Researcher: A helical valine, flanked by a histidine and a tyrosine, marks the site on this target, a bacterial AlpA family phage regulatory protein.

The target sequence is: MSTTSIIPTPEQRLKILHVYGEKGDRLVREKERKYITTISRSTAWKLEKAGKFPRRKSLGAKSCGWLLSDLLYWINKK

The starting minibinder, of 75 residues, is: MPDYYKLFLELAKRKGEKNPIKALKEVRKHISPKEFNKLFRKAFLESRDEGFNEEFAMFAAFYEVQKAVRKALNQ

Computed backbone of the complex, before any changes:
Amino acid sequence: MSTTSIIPTPEQRLKILHVYGEKGDRLVREKERKYITTISRSTAWKLEKAGKFPRRKSLGAKSCGWLLSDLLYWINKK
Amino acid sequence: MPDYYKLFLELAKRKGEKNPIKALKEVRKHISPKEFNKLFRKAFLESRDEGFNEEFAMFAAFYEVQKAVRKALNQ
């Protein structure tokens, strides 16, 4: 079934990373997220709560961010 | 029929390819004009059908052509 998802499939994830010349995925923190997506922190938070922005991944108490491929997918699908 | 060779050159320049003309010559050496047009168009339309914008779809098609050339070179 063809449905628009907020996050890419594994196949789409690889395609996106290859198009951008990225060797692999990585975690992106707030400063770079803002650069990539061009939206404010408050806007990104509101969209995430509404299910319209990729959810942050937590890697421990001090480490959280978004997958690069999630952000790149989001900006090219809007 | 769209001139995908001209578009390939433009995309290679945008990607910072050191020698875009040589890159196109490699494509033409390994992929027939018919196969090139088919592959480029198919890759572009697939990306558009998945909901990607036009600019991304053009670069996705560029990537697929380069991938096909690399596969031919590594045989």

Modeller: Every structure and outcome here is computed, and none comes from an assay. Each variant is compared with the template, the best design so far, and a change carries forward only if it improves predicted binding.

Researcher: Binder A60, in helix 4, only grazes target K15 and V19. Should A to Y at position 60 go into affinity maturation?

Modeller: No, it is predicted to undermine binding. The variant has no reliable pose, and the tyrosine ring may be too bulky for the space.

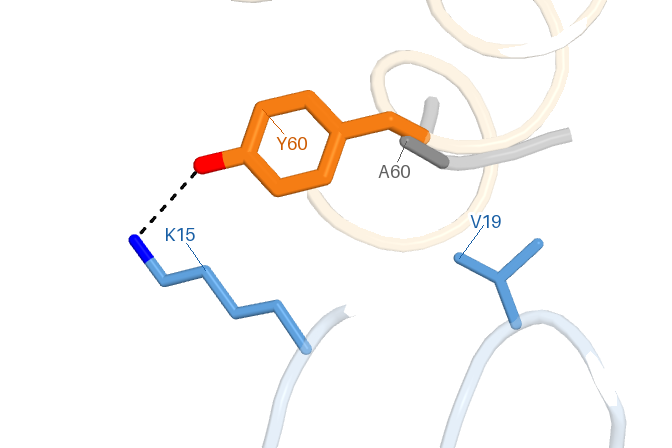
A to Y at position 60, with the old side chain gray, the new one orange, and target K15 and V19 blue. The close-ups each come from a single predicted structure, whose polar contacts are dashed; the text follows the consensus of the predictions, so the two can differ.

Researcher: Binder loop residue G51 brushes target N76 and K77. True or false: G to E at position 51 weakens binding.

Modeller: True, predicted binding falls sharply, and the binder's placement becomes uncertain. The loop may need glycine's small size or backbone freedom.

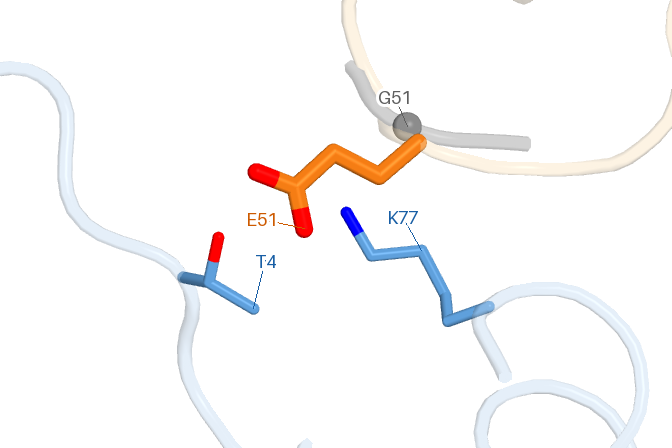
G to E at position 51, laid onto the template's pose, with target T4 and K77.

Researcher: In the same loop, F52 rests against target I16, Y73 and N76. Is F to I at position 52 worth synthesizing for tighter binding?

Modeller: No, it is expected to bind far worse. No convincing complex emerges, suggesting that a smaller, branched hydrophobe cannot replace the flat ring.

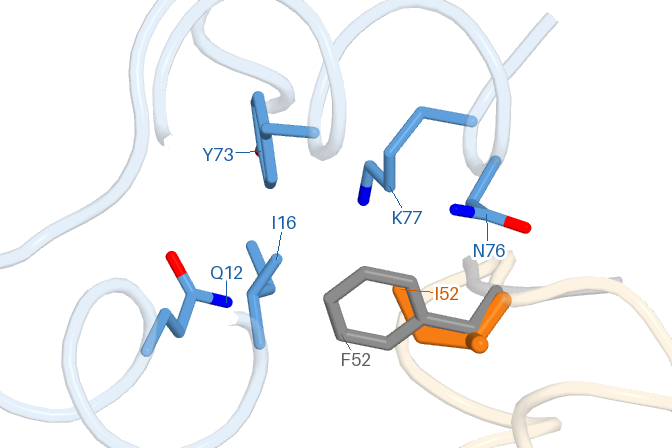
F to I at position 52, laid onto the template's pose, with target I16, Y73 and N76.

Researcher: Binder N53 makes a backbone-to-backbone hydrogen bond with target N76. Is N to S at position 53 deleterious?

Modeller: Yes, severely so in the prediction, with no dependable pose. Serine has the same backbone, so that bond alone doesn't explain the loss.

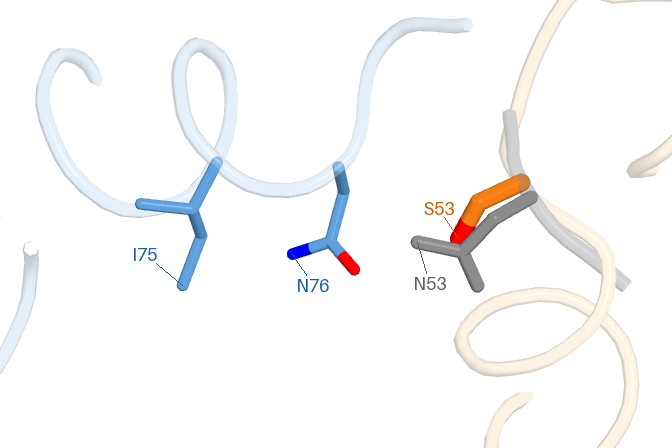
N to S at position 53, with target I75 and N76.

Researcher: Binder F56, in helix 4, lies against target I16, V19, Y20 and N76. Does F to E at position 56 belong in affinity maturation?

Modeller: No, modelled binding is far weaker, and the docking is uncertain. Burying a carboxylate on this largely hydrophobic patch is probably costly.

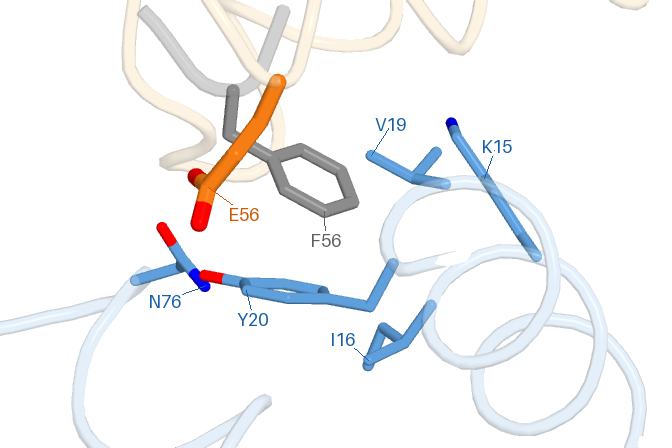
F to E at position 56, laid onto the template's pose, with target I16, V19, Y20 and N76.

Researcher: The binder's own K15, in helix 1, hydrogen-bonds to the backbone of target V19. True or false: with K to A at position 15, it binds less well.

Modeller: True, far less well by prediction, with no settled pose. Alanine's methyl group cannot donate that hydrogen bond, which may account for the drop.

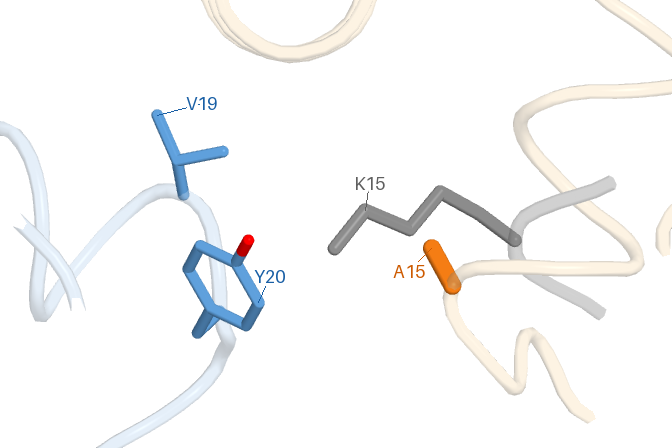
K to A at binder position 15, with target V19 and Y20.

Researcher: Back to binder F56, on the patch around target I16 and V19. Is F to I at position 56 worth making?

Modeller: No, computed binding is far worse, and no trustworthy pose appears. Isoleucine is nonpolar, so hydrophobicity alone seems insufficient without the ring's breadth.

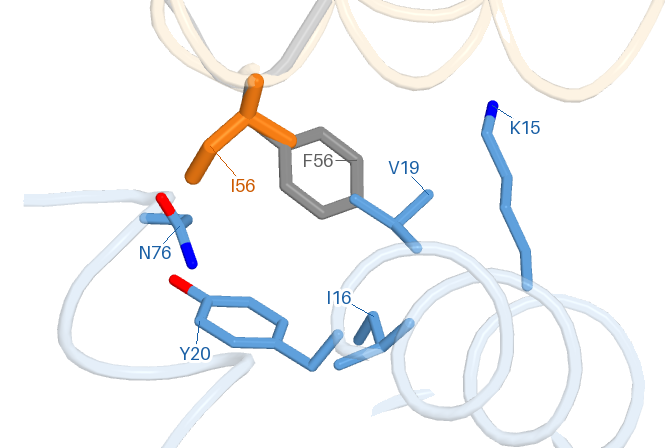
F to I at position 56, laid onto the template's pose, with target I16, V19, Y20 and N76.

Researcher: Is K to L at position 15 harmful, given that this binder lysine reaches the backbone of target V19?

Modeller: Yes, it is predicted to be very harmful, leaving the placement unresolved. Leucine offers more bulk than alanine, but both lack lysine's reach and amino group, which this template seems to need.

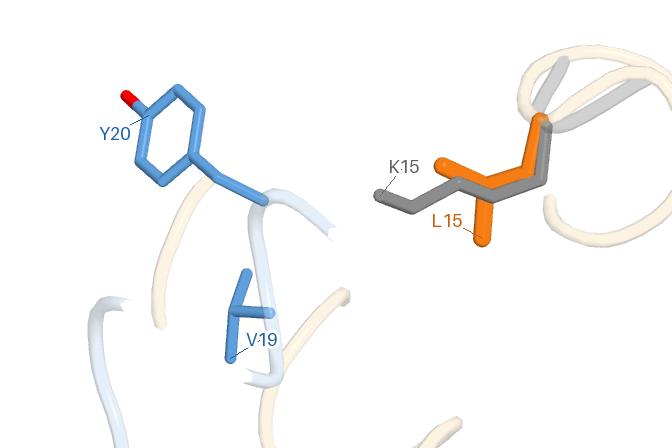
K to L at binder position 15, laid onto the template's pose, with target V19 and Y20.

Researcher: Binder S47, in helix 3, hydrogen-bonds to target K15. Should S to D at position 47 go into affinity maturation?

Modeller: It is optional, as predicted binding is about the same, and the template keeps serine. D47 forms a salt bridge with target K15, while binder E50 loses its own and bonds to target Q12. Binder K15 also releases target V19. The gains and losses may cancel.

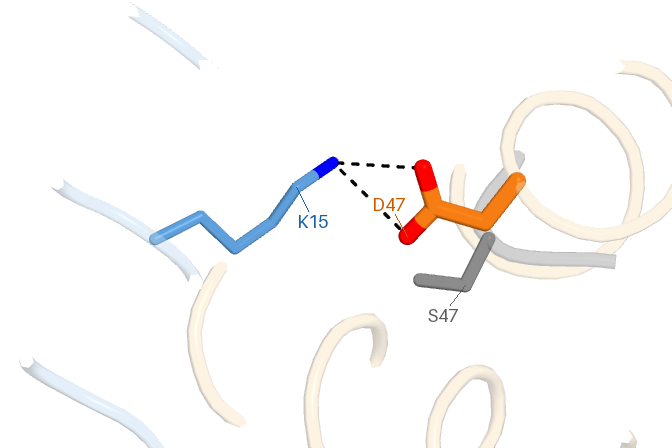
S to D at position 47, with target K15.

Researcher: Binder N19, in helix 2, has no lasting contact with the target. True or false: N to R at position 19 weakens binding.

Modeller: False, it is predicted to bind better, and this becomes the template. R19 has no steady contact either, but binder E50 gains a hydrogen bond to target Q12, F59 settles against target V19, and A60 against target K15. Binder K15 and S47 lose their hydrogen bonds to the target. The benefit looks indirect, perhaps from a shift in seating.

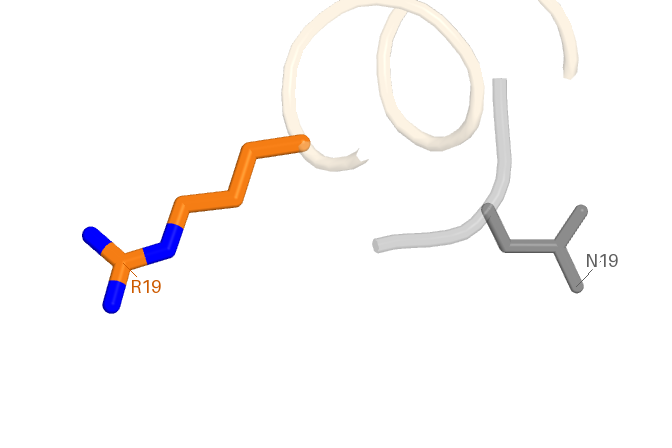
N to R at position 19, with the old binder laid onto the new pose and no target residue near enough to draw.

Researcher: Binder F59, in helix 4, now leans on target V19. Is F to Y at position 59 worth synthesizing?

Modeller: No, expected binding is far worse, with no credible pose. The added hydroxyl may crowd its neighbours or be buried without a partner.

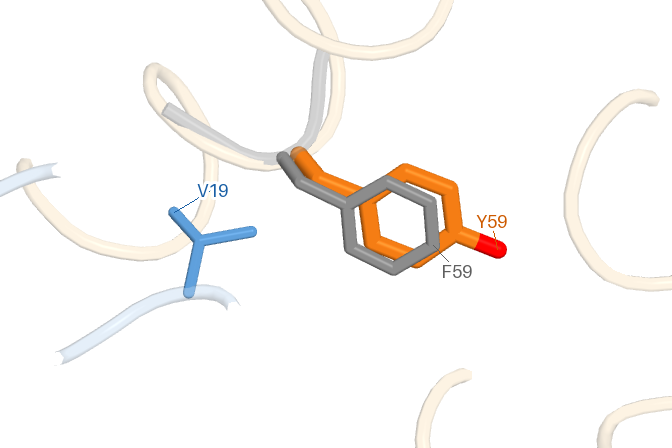
F to Y at position 59, with target V19.

Researcher: Binder F52 now touches target I16, Y73, N76 and K77. Is F to N at position 52 deleterious?

Modeller: Yes, the predicted loss is large, and the complex is poorly defined. Like isoleucine, asparagine probably cannot cover the surface that the ring spans.

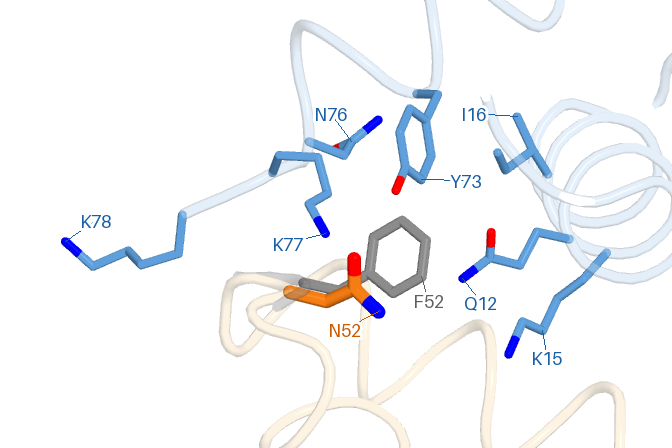
F to N at position 52, laid onto the template's pose, with target I16, Y73, N76 and K77.

Researcher: Binder Q66, in helix 4, hydrogen-bonds to target H18. Should affinity maturation include Q to R at position 66?

Modeller: It is optional, since modelled binding hardly moves, and glutamine stays. R66 finds no stable partner on the target, so the lost bond probably contributes little.

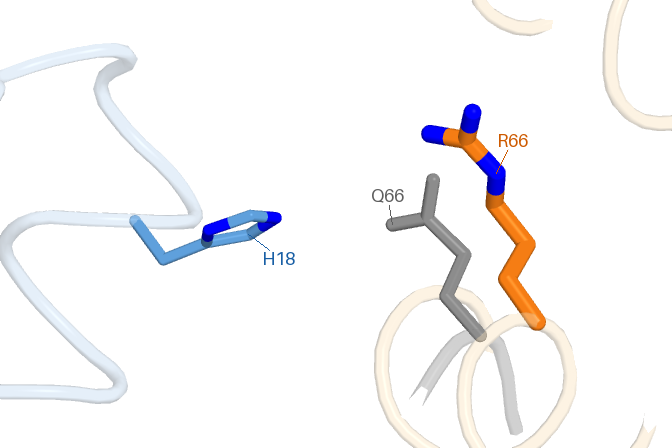
Q to R at position 66, with target H18.

Researcher: Binder P20, in helix 2, makes no consistent target contact. True or false: P to F at position 20 binds less well than the template.

Modeller: False, predicted binding is far better, making this the template. F20 presses on target V19, binder R19 now hydrogen-bonds to the backbones of target H18 and V19, and binder E64 forms a salt bridge with target K15. The ring likely buries more of the valine, and replacing proline may help position the arginine.

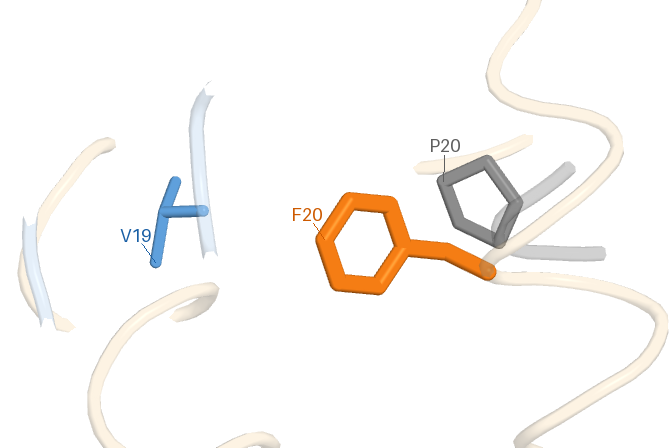
P to F at position 20, with target V19.

Researcher: In this template, binder A60 sits against target K15. Is A to L at position 60 worth making?

Modeller: Yes, it is expected to bind better, and leucine joins the template. L60 still meets target K15, although binder R19 and Q66 lose their hydrogen bonds to target H18. Leucine may cover the lysine's hydrocarbon stem more fully, without the bulk that tyrosine brings to the starting design.

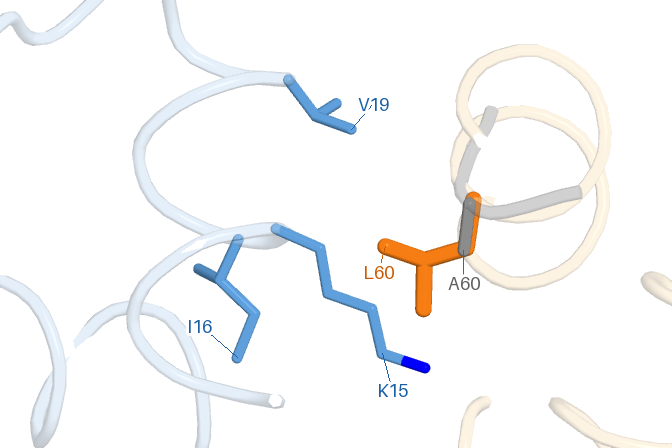
A to L at position 60, with target K15, I16 and V19.

Researcher: With binder L60 resting on target K15, is L to G at position 60 deleterious?

Modeller: Yes, computed binding is worse. G60 only skims target K15 and V19, and binder F52 loses its contact with target I16. Hydrogen bonds appear from binder E50, N53 and Q66 to target K77, N76 and H18, respectively, but apparently cannot repay the lost packing.

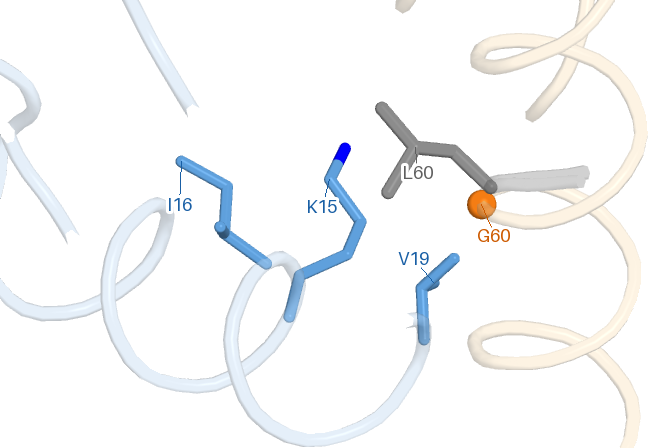
L to G at position 60, with target K15, I16 and V19.

Researcher: Binder R48, in helix 3, holds its positive charge near target K78. Should R to G at position 48 go into affinity maturation?

Modeller: It is optional, with predicted binding about level, so arginine stays. The like-charge pairing disappears and G48 makes a backbone hydrogen bond to target K78, but glycine's tendency to loosen helices may offset that.

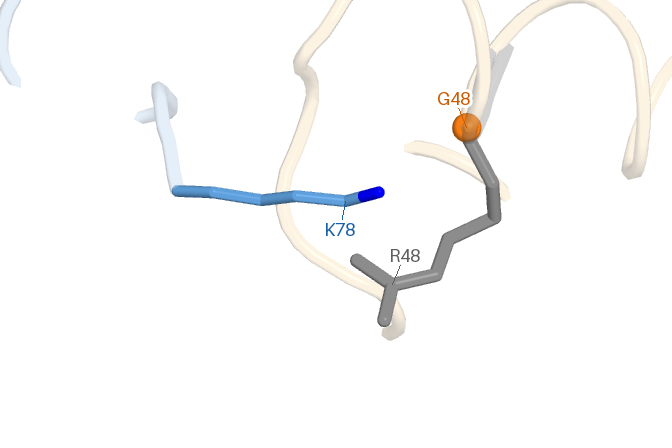
R to G at position 48, with target K78.

Researcher: Binder E50, also in helix 3, has a hydrogen bond to target Q12 and a salt bridge with target K15. True or false: E to L at position 50 weakens binding.

Modeller: True, and the predicted drop is large. L50 makes a backbone hydrogen bond to target K77, and binder N53 gains a bond to target N76. Neither seems to replace the carboxylate's interactions.

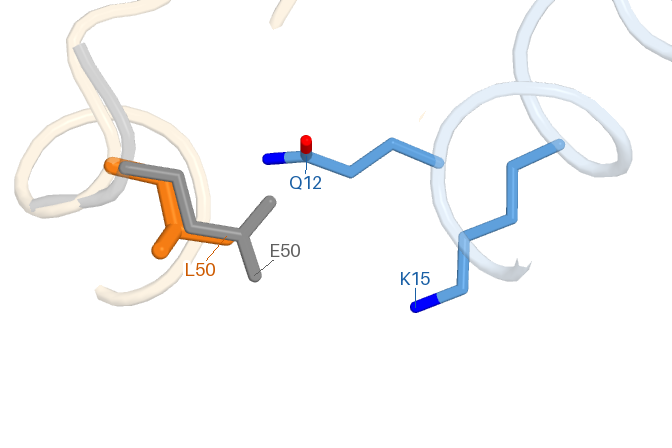
E to L at position 50, with target Q12 and K15.

Researcher: Besides their backbone pairing, binder N53 now nestles against target N76 and bonds to its backbone through the side chain. Is N to S at position 53 worth synthesizing on this template?

Modeller: No, it is predicted to bind worse. S53 keeps only the backbone pairing, while binder E50 gains a backbone bond to target K77. Asparagine's amide may help hold the loop in shape, which would fit serine's losses on both templates.

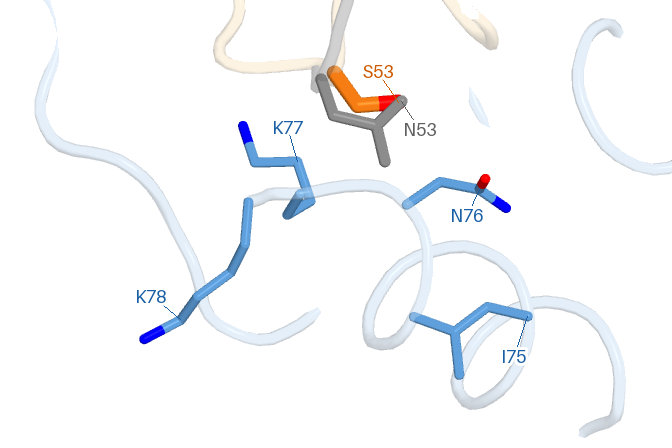
N to S at position 53, with target I75, N76, K77 and K78.

Researcher: Which design ranks best overall?

Modeller: The one combining N to R at position 19, P to F at position 20 and A to L at position 60. It is predicted to bind far better than the start, with a confidently modelled interface.

Its sequence is: MPDYYKLFLELAKRKGEKRFIKALKEVRKHISPKEFNKLFRKAFLESRDEGFNEEFAMFLAFYEVQKAVRKALNQ

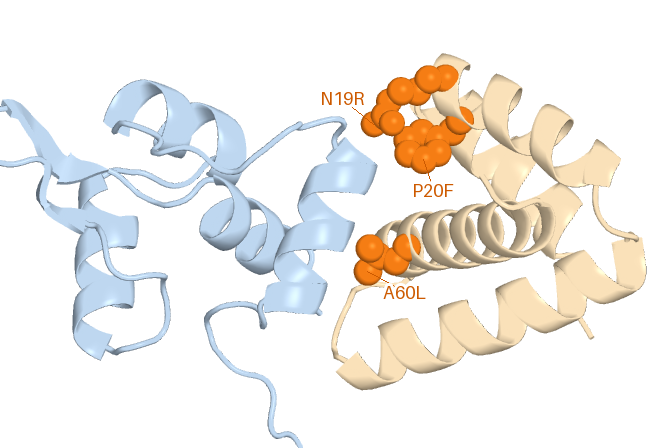
The final complex, with the target pale blue, the binder pale orange, and side chains that differ from the start as orange spheres.

Researcher: What does this target want from a binder?

Modeller: The predictions favor phenylalanines at binder positions 52 and 56, covering target I16, V19, Y20, Y73 and N76, and at positions 20 and 59, against target V19. Around target K15, they favor a medium-sized hydrophobe, leucine, at binder position 60 and glutamate at 50, which also reaches target Q12. Binder G51 and N53 suit the loop that pairs with the backbone of target K78 and N76. The backbone of target V19 seems to welcome a long hydrogen-bond donor, supplied by binder K15 at the start and R19 in the final design.

They disfavor smaller or polar replacements for the rings at binder positions 52 and 56, tyrosine at 59 or 60, glycine at 60, leucine at 50, glutamate at 51 and serine at 53. Alanine and leucine at 15 also fare badly, at least in the starting design. The charge changes at 47, 48 and 66 make little predicted difference.